Client: The target is nitrogen regulatory protein PII from Spirochaetaceae: MQQRIEIILNQAVEEDLFDRFQAHNVGTRYTKIAPAFGKGRSGERHGDHIWPEENLVLIMYCSTEEGERIIQAAREVKQLFPNEGIKLYTMPAENIQL

The starting nanobody, numbered sequentially along the chain, is: QVQLVESGGGLVQAGASLRLSCAASGSILTFRNSSIGWYRQAPGKQRELVAAIDNADGSTNYADSVKGRFTISRDRAKNMVYLQMNSLKPEDTAVYYCNFKKSSRRLYYESWGQGTQVTVSS

In silico complex, binder last:
Amino acid sequence: MQQRIEIILNQAVEEDLFDRFQAHNVGTRYTKIAPAFGKGRSGERHGDHIWPEENLVLIMYCSTEEGERIIQAAREVKQLFPNEGIKLYTMPAENIQL
Amino acid sequence: QVQLVESGGGLVQAGASLRLSCAASGSILTFRNSSIGWYRQAPGKQRELVAAIDNADGSTNYADSVKGRFTISRDRAKNMVYLQMNSLKPEDTAVYYCNFKKSSRRLYYESWGQGTQVTVSS
């Protein structure tokens, strides 16, 4: 069974998130959309001199078991930096063979 | 939210050995750009570094006053860090604190344990 995981995060914690992916041996296949701009509890992110940091979106398709490890990796970053914007969504996905 | 819990302190005679343990919550010992270590504070003095491990490469740093007598080590699988203290001196009397530091781009995280008392009598 596959799922799609979408993570919206501030670039300030990007390195830390990928460090956790490496520690859990997950997240080797991903699509990154950057820069991403939006508004959240941490304030606006526009990538300019007023809002110097940008958000990004990671999209991954994985098994349920790999997805559990990806979620754990994100929780480890959030544990240290609870006020930084990290949002994670998951949904079922079907891989259509072409 | 990282919790650090020290144990192994006590009262000993000069020349004795003690081993301090620090149990860390979570898998924090594998974070890059972070360190785990021991500080100590004697009454009326500032808290000072005793020993630390850079979590990225495992390199160690010791205060000059403890080199050759103290050894820091870690078990990343168990999230434990240890301080082996040999040839203890009355000057080593202090509260010993476990400490975790993590820096990131513009972010900084630091956590301290509650401390464990080490008393070395002559």
């Amino acid at each position: 069974m596959q799922q799609r995981i979408e993570i919206i995060l501030n670039q300030a914690v990007e390195e830390d998130l990928f460090d956790r992916f490496q520690a859990h041996n997950v997240g080797t296949r991903y699509t990154k959309i950057a820069p991403a701009f939006g508004k959240g509890r941490s304030g606006e992110r526009h990538g300019d001199h007023i809002w110097p940091e940008e958000n990004l979106v990671l999209i991954m398709y994985c098994s349920t078991e790999e997805g559990e490890r990806i979620i754990q990796a994100a929780r480890e970053v959030k544990q240290l930096f609870p006020n930084e914007g990290i949002k994670l969504y998951t949904m079922p996905a079907e891989n259509i063979q072409l | 939210q990282v919790q650090l819990v020290e144990s192994g302190g006590g009262l000993v005679q000069a020349g004795a050995s003690l081993r301090l343990s620090c149990a860390a919550s979570g898998s924090i010992l594998t974070f890059r750009n972070s360190s785990i270590g021991w500080y100590r504070q004697a009454p009326g003095k500032q808290r000072e570094l005793v020993a630390a491990i850079d979590n990225a490469d495992g390199s160690t740093n010791y205060a000059d006053s403890v080199k050759g007598r103290f050894t820091i080590s870690r078990d990343r699988a168990k999230n434990m860090v240890y301080l082996q203290m040999n040839s203890l001196k009355p000057e080593d009397t202090a509260v010993y604190y476990c400490n975790f530091k993590k820096s990131s781009r513009r972010l900084y995280y630091e956590s301290w344990g509650q401390g464990t008392q080490v008393t070395v009598s002559s």

Consultant: All the structures and outcomes here come from modelling, and none has been checked by experiment.

Client: What happens when the nanobody gets F31L in CDR1 and K102L in CDR3?

Consultant: The pair is predicted to be severely damaging. In the parent, Phe31 rests against the target's Arg20, Glu76 and Leu80, while Lys102 forms a salt bridge with target Asp16 and lies along Leu80 and Phe81. The mutant has no reliable bound position. Losing a ring and a charge together may explain that, but their shares cannot be separated.

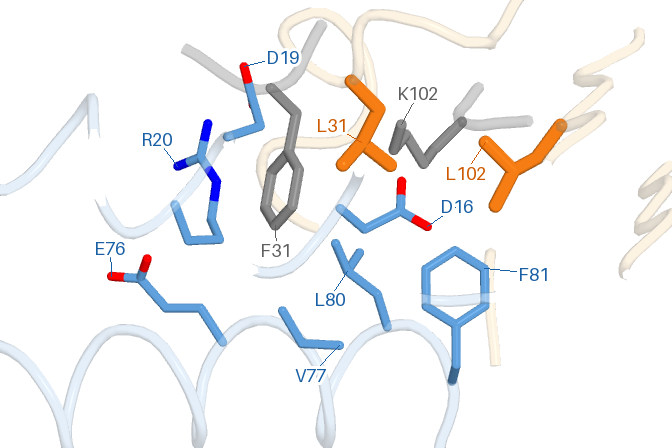
F31L and K102L near target Asp16, Arg20, Leu80 and Phe81, with old side chains gray, new ones orange and target residues blue. Throughout, dashed lines are the polar contacts of just the one model drawn; a bond that most other predictions lack is treated as absent in the text.

Client: And K102Y alone?

Consultant: That gives a better predicted binder, which becomes the parent. Tyr102 replaces the salt bridge to target Asp16 with a hydrogen bond and packs against Asp16, Leu80 and Phe81. A ring with a polar tip seems suited to this boundary between acidic and hydrophobic surface. Elsewhere, binder Arg105 gains a salt bridge and backbone hydrogen bond to target Glu15, while binder Arg32 lets go of target Asp19.

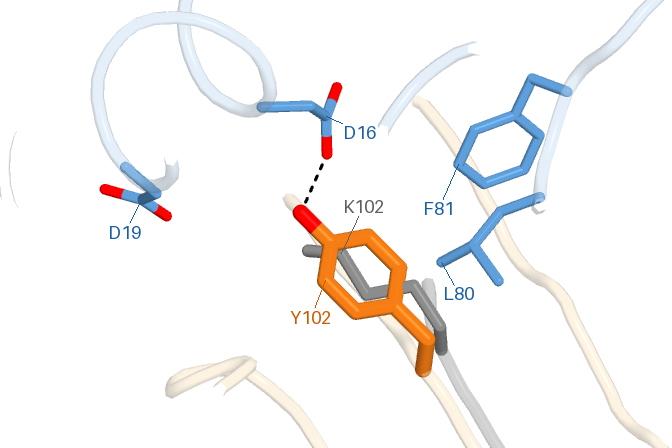
K102Y with target Asp16, Asp19, Leu80 and Phe81.

Client: How about N33S, S104D and R105K together?

Consultant: This mutant is a far poorer predicted binder. All three parent residues engage target acids: Asn33 hydrogen-bonds to Glu15 and Asp19, Ser104 hydrogen-bonds to Asp16, and Arg105 pairs with Glu15. No convincing complex emerges for the mutant. Placing an aspartate beside target Asp16 could cause repulsion, though the other mutations may contribute.

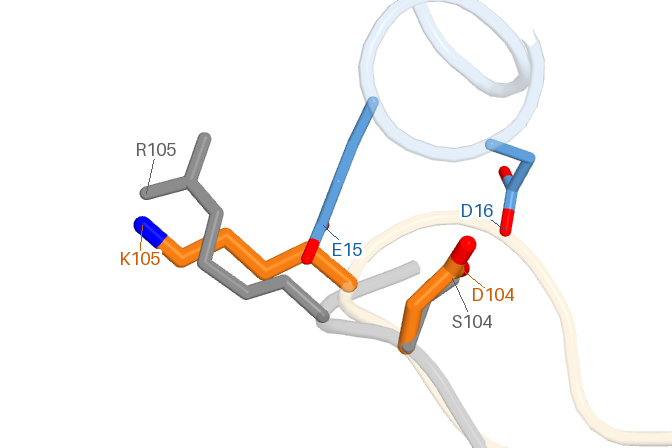
S104D and R105K overlaid on the parent's pose, by target Glu15 and Asp16.

Client: What about F31E with R106I?

Consultant: The combination is predicted to be damaging. Binder Glu31 gains a salt bridge to target Arg20, but gives up the ring's packing on Glu76 and Leu80 and brings its negative charge close to Glu76, probably a poor trade. Ile106 touches target Ala12 as arginine does. Binder Arg32 regains its salt bridge to target Asp19, while Arg105 loses the one to Glu15.

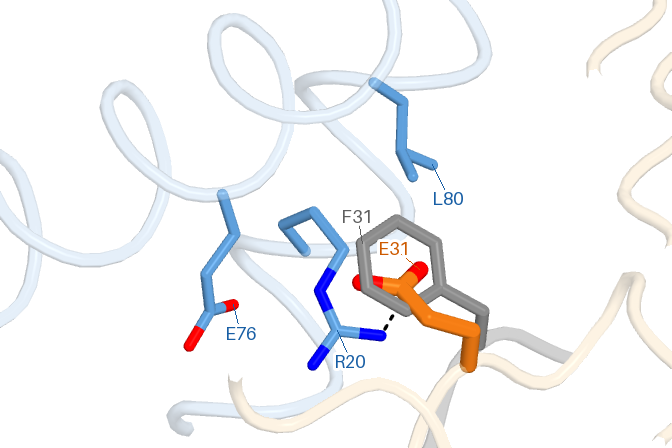
F31E among target Arg20, Glu76 and Leu80.

Client: What does T30R do in CDR1?

Consultant: It makes a poorer predicted binder. The parent's Thr30 hydrogen-bonds to target Arg20 through both backbone and side chain, whereas Arg30 only grazes it. A long, positive side chain facing another arginine plausibly pushes this stretch of loop away.

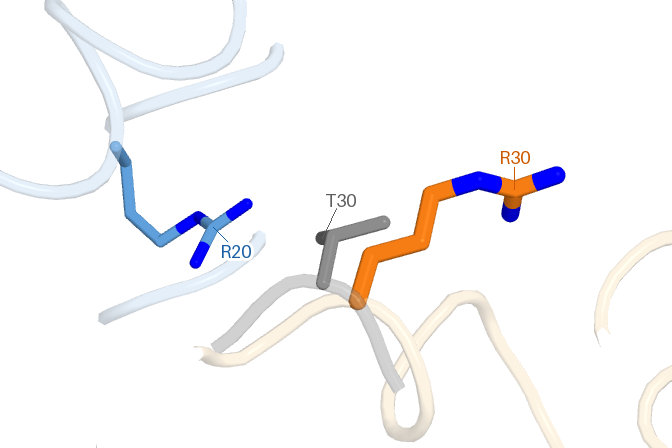
T30R beside target Arg20.

Client: And T30V with F31I?

Consultant: Heavy damage is predicted, and the model cannot place the mutant with confidence. Valine lacks the hydroxyl that binder Thr30 offers target Arg20, and isoleucine lacks the flat face that binder Phe31 lays against Arg20, Glu76 and Leu80. Either loss could matter.

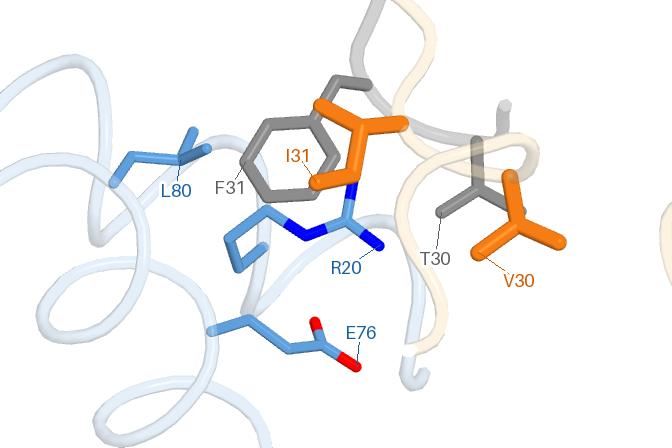
T30V and F31I with target Arg20, Glu76 and Leu80.

Client: How do R106K and Y108W fare in CDR3?

Consultant: They are predicted to be tolerated, with no clear gain, so the parent stays. Binder residue 106 still leans on target Ala12, and residue 108 only brushes target Phe81 with either ring. Binder Arg32 adds a hydrogen bond to target Gln22, and Ser104 a contact with Glu15, without apparent benefit.

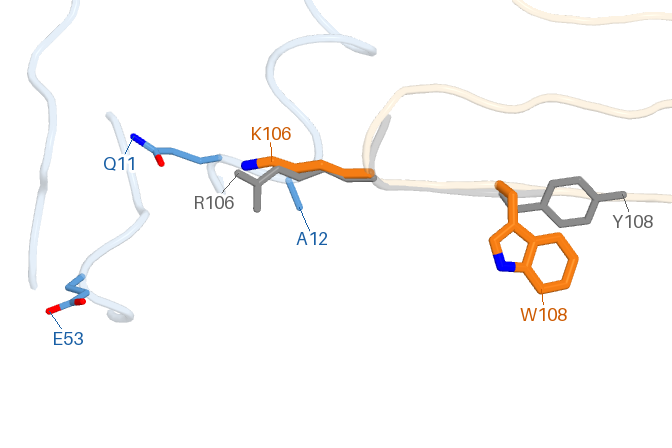
R106K and Y108W with target Gln11, Ala12 and Glu53.

Client: What if the binder takes Y102F?

Consultant: The mutation is predicted to be damaging. Phe102 keeps the packing on target Asp16, Leu80 and Phe81 but cannot hydrogen-bond to Asp16, and binder Arg105 loses its backbone bond to target Glu15. Since only a hydroxyl is removed, that group appears to be part of tyrosine's value here.

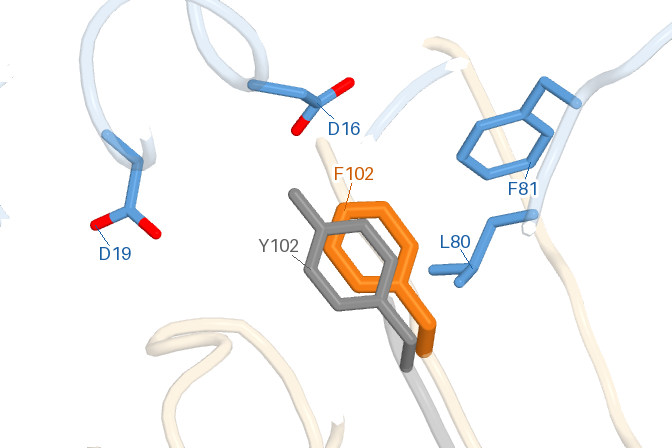
Y102F with target Asp16, Asp19, Leu80 and Phe81.

Client: And L107Y, further along CDR3?

Consultant: The result is a poorer predicted binder. The parent's Leu107 sits against target Val13 and Phe81. Tyr107 keeps both, reaches Ala12 and Glu84, and hydrogen-bonds to Glu84. The extra contacts do not explain the decline, though a rigid ring may fit this spot awkwardly.

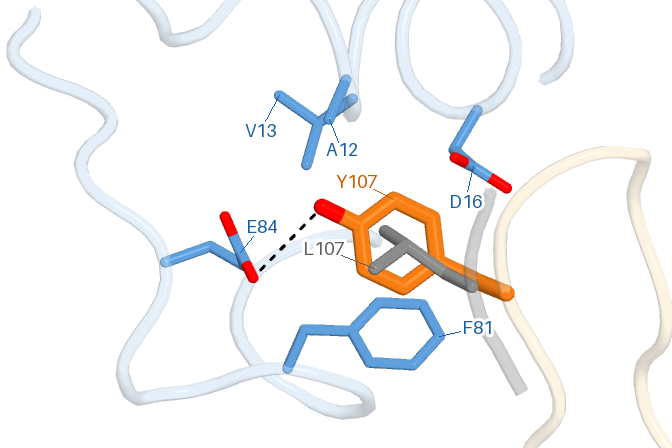
L107Y among target Ala12, Val13, Asp16, Phe81 and Glu84.

Client: What about T30I, D54N and L107M?

Consultant: This set is predicted to be advantageous, and all three carry into the new parent. Binder Met107 extends leucine's contacts to target Ala12, Asp16 and Glu84, perhaps because a flexible chain can follow the surface. Ile30 keeps the backbone bond to target Arg20 and swaps threonine's side-chain bond for packing on Arg20 and Glu76. Residue 54, in CDR2, makes no lasting contact either way, while binder Ser27 gains a backbone bond to target Gln79. No single mutation can be credited.

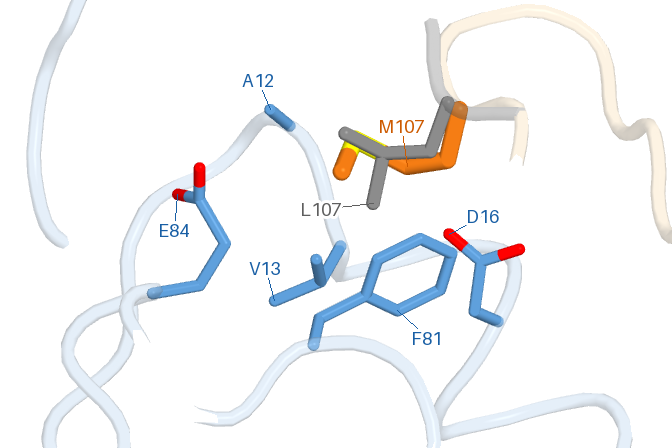
L107M among target Ala12, Val13, Asp16, Phe81 and Glu84.

Client: What does M107W do?

Consultant: It yields a much poorer predicted binder. Trp107 keeps methionine's packing on target Val13, Phe81 and Glu84, reaches His46, and hydrogen-bonds to Asp16 and the Ala12 backbone. Binder Phe100 gains contact with target Leu80, but binder Tyr109 comes off Phe81. As with tyrosine at 107, a bulky ring may disturb the loop's fit more than its new bonds repay.

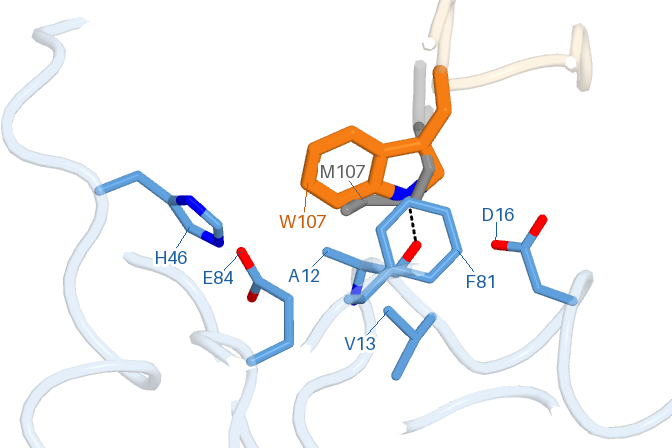
M107W with target Ala12, Val13, Asp16, His46, Phe81 and Glu84.

Client: And F100L, near the start of CDR3?

Consultant: The prediction is that it is very damaging, with no dependable binding arrangement left. The parent's Phe100 only skims target Leu80, so direct contact does not account for this. Its ring may instead support the shape of the loop.

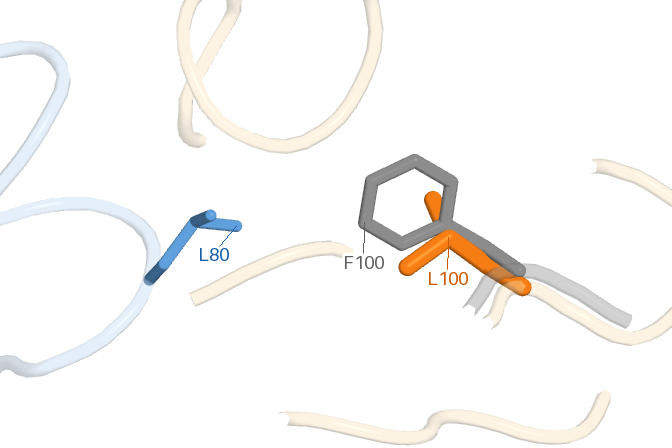
F100L overlaid on the parent's pose, near target Leu80.

Client: How does F31L do by itself?

Consultant: It is a poorer predicted binder than the parent. Binder Leu31 still touches target Arg20 and Leu80 but loses phenylalanine's contact with Glu76. Hydrophobicity alone seems insufficient where a broad ring can span all three.

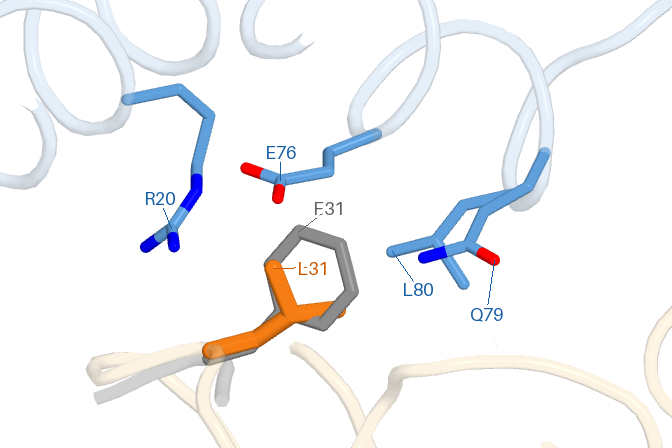
F31L with target Arg20, Glu76, Gln79 and Leu80.

Client: What about S27N with F31Y?

Consultant: Together they are predicted to be advantageous, and this mutant becomes the parent. Binder Tyr31 preserves the ring's packing on target Arg20, Glu76 and Leu80, and adds hydrogen bonds to Gln79 and the Glu76 backbone. Binder Asn27 loses serine's backbone bond to Gln79 and hardly meets it. The contacts point toward tyrosine's hydroxyl, although neither mutation is isolated.

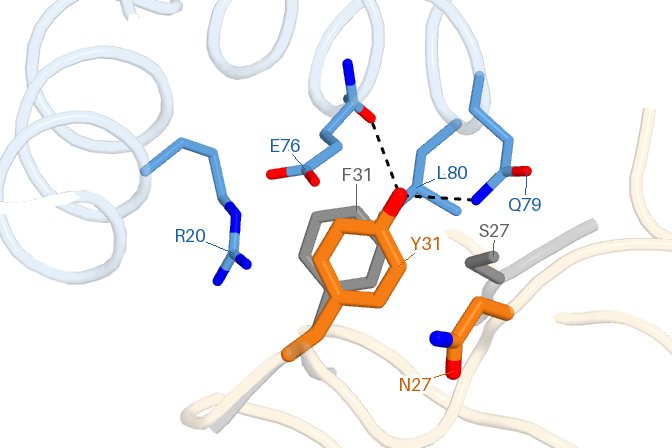
S27N and F31Y with target Arg20, Glu76, Gln79 and Leu80.

Client: And R106H?

Consultant: It is predicted to be tolerated but brings no advantage, so it is not kept. Binder His106 rests on target Ala12 just as arginine does, suggesting that this contact needs no full positive charge.

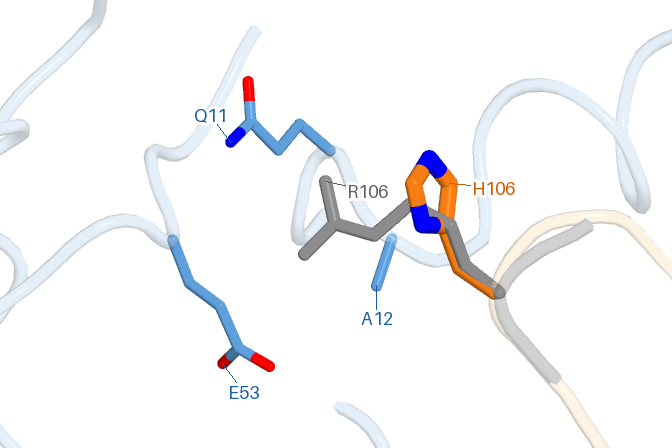
R106H near target Gln11, Ala12 and Glu53.

Client: What comes of N27Y, M107P and Y109D?

Consultant: They produce a far poorer predicted binder, with no credible docking. The parent's Asn27 contributes little contact, but Met107 and Tyr109 both cover target Phe81, and Tyr109 also covers Leu80. Proline constrains the backbone and aspartate brings charge to a hydrophobic patch, so both are plausible causes.

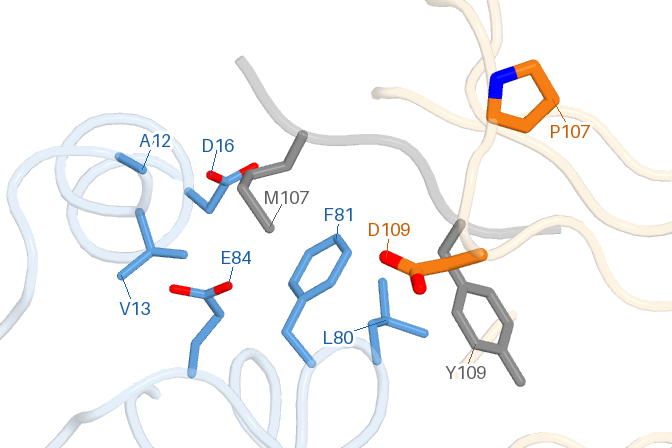
M107P and Y109D overlaid on the parent's pose, with target Val13, Leu80, Phe81 and Glu84.

Client: How about R106G?

Consultant: This one is predicted to be strongly damaging. Binder Gly106 makes a backbone hydrogen bond to target Glu15 but loses the packing on Ala12. Since lysine and histidine are tolerated, the position probably needs a side chain, either for that contact or to keep the loop from becoming too flexible.

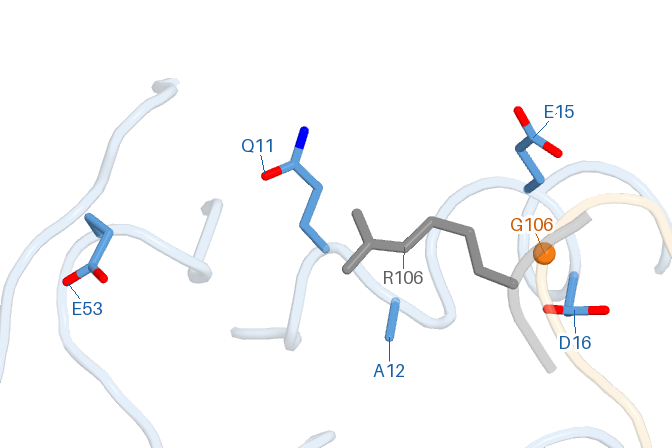
R106G with target Ala12, Glu15 and Asp16.

Client: And I30T, Y31H and R32K in CDR1?

Consultant: The mutant is a poorer predicted binder. Thr30 trades packing for a side-chain hydrogen bond to target Arg20. His31 packs on and hydrogen-bonds to Arg20 but loses tyrosine's hold on Glu76, Gln79 and Leu80. Lys32 keeps neither arginine's salt bridge to target Asp19 nor its bond to Gln22. A new bond from binder Asn27 to target Glu76 apparently cannot offset these combined losses.

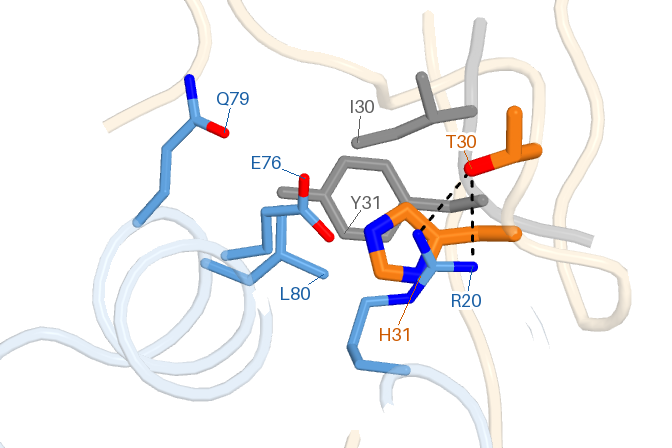
I30T and Y31H with target Arg20, Glu76, Gln79 and Leu80.

Client: What about I30T, Y31F and M107S?

Consultant: Predicted damage is large. Binder Thr30 again exchanges packing for a hydrogen bond, and Phe31 drops the bonds to target Glu76 and Gln79, though binder Ser25 picks up Gln79. Ser107 hydrogen-bonds to target Asp16 and the Ala12 backbone, but of methionine's packing retains only Phe81. The first two mutations restore earlier residues, which makes the small, polar serine a suspect without proving it.

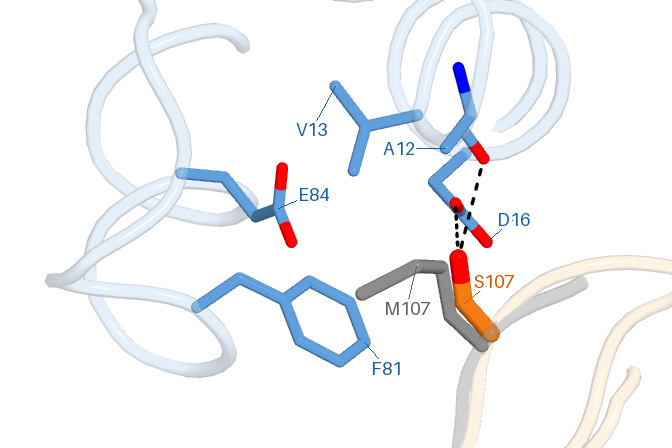
M107S among target Ala12, Val13, Asp16, Phe81 and Glu84.

Client: Which design comes out best overall?

Consultant: The one carrying S27N, T30I, F31Y, D54N, K102Y and L107M. It is a far better predicted binder than the starting nanobody, with moderate confidence in its modelled interface.

Its sequence is: QVQLVESGGGLVQAGASLRLSCAASGNILIYRNSSIGWYRQAPGKQRELVAAINNADGSTNYADSVKGRFTISRDRAKNMVYLQMNSLKPEDTAVYYCNFKYSSRRMYYESWGQGTQVTVSS

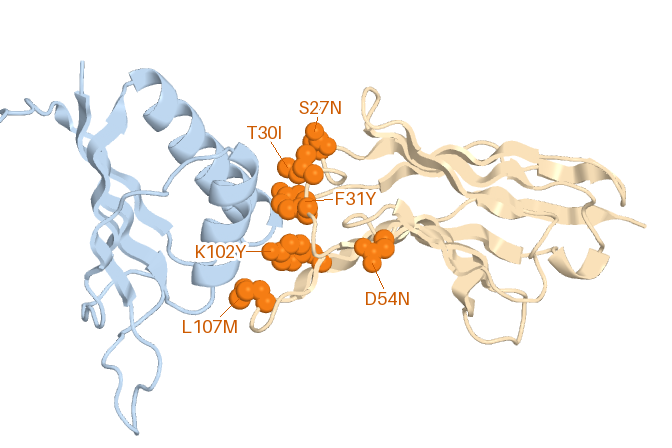
The final complex, with the target pale blue, the binder pale orange and side chains that differ from the start as orange spheres.

Client: So what does this target want from a binder?

Consultant: The predictions favor covering its hydrophobic Leu80 and Phe81 while hydrogen-bonding to the polar residues around them. Tyrosines at binder positions 31 and 102 do both, the first reaching target Glu76 and Gln79, the second Asp16. Binder Tyr109 adds cover, and position 107 suits a medium-sized, flexible hydrophobic chain such as methionine, lying across target Ala12, Val13 and Phe81.

The target's acidic Glu15, Asp16 and Asp19 are met by positive or hydrogen-bonding partners: binder Arg105, Ser104, Arg32 and Asn33. Binder position 30 works with isoleucine or threonine, its backbone bonded to target Arg20. Phe100 is worth keeping despite its slight contact, while 106 and 108 allow some variety.

The predictions argue against arginine at binder position 30, leucine at 31 or 100, large rings at 107, glycine at 106 and, less certainly, acids placed next to the target's own.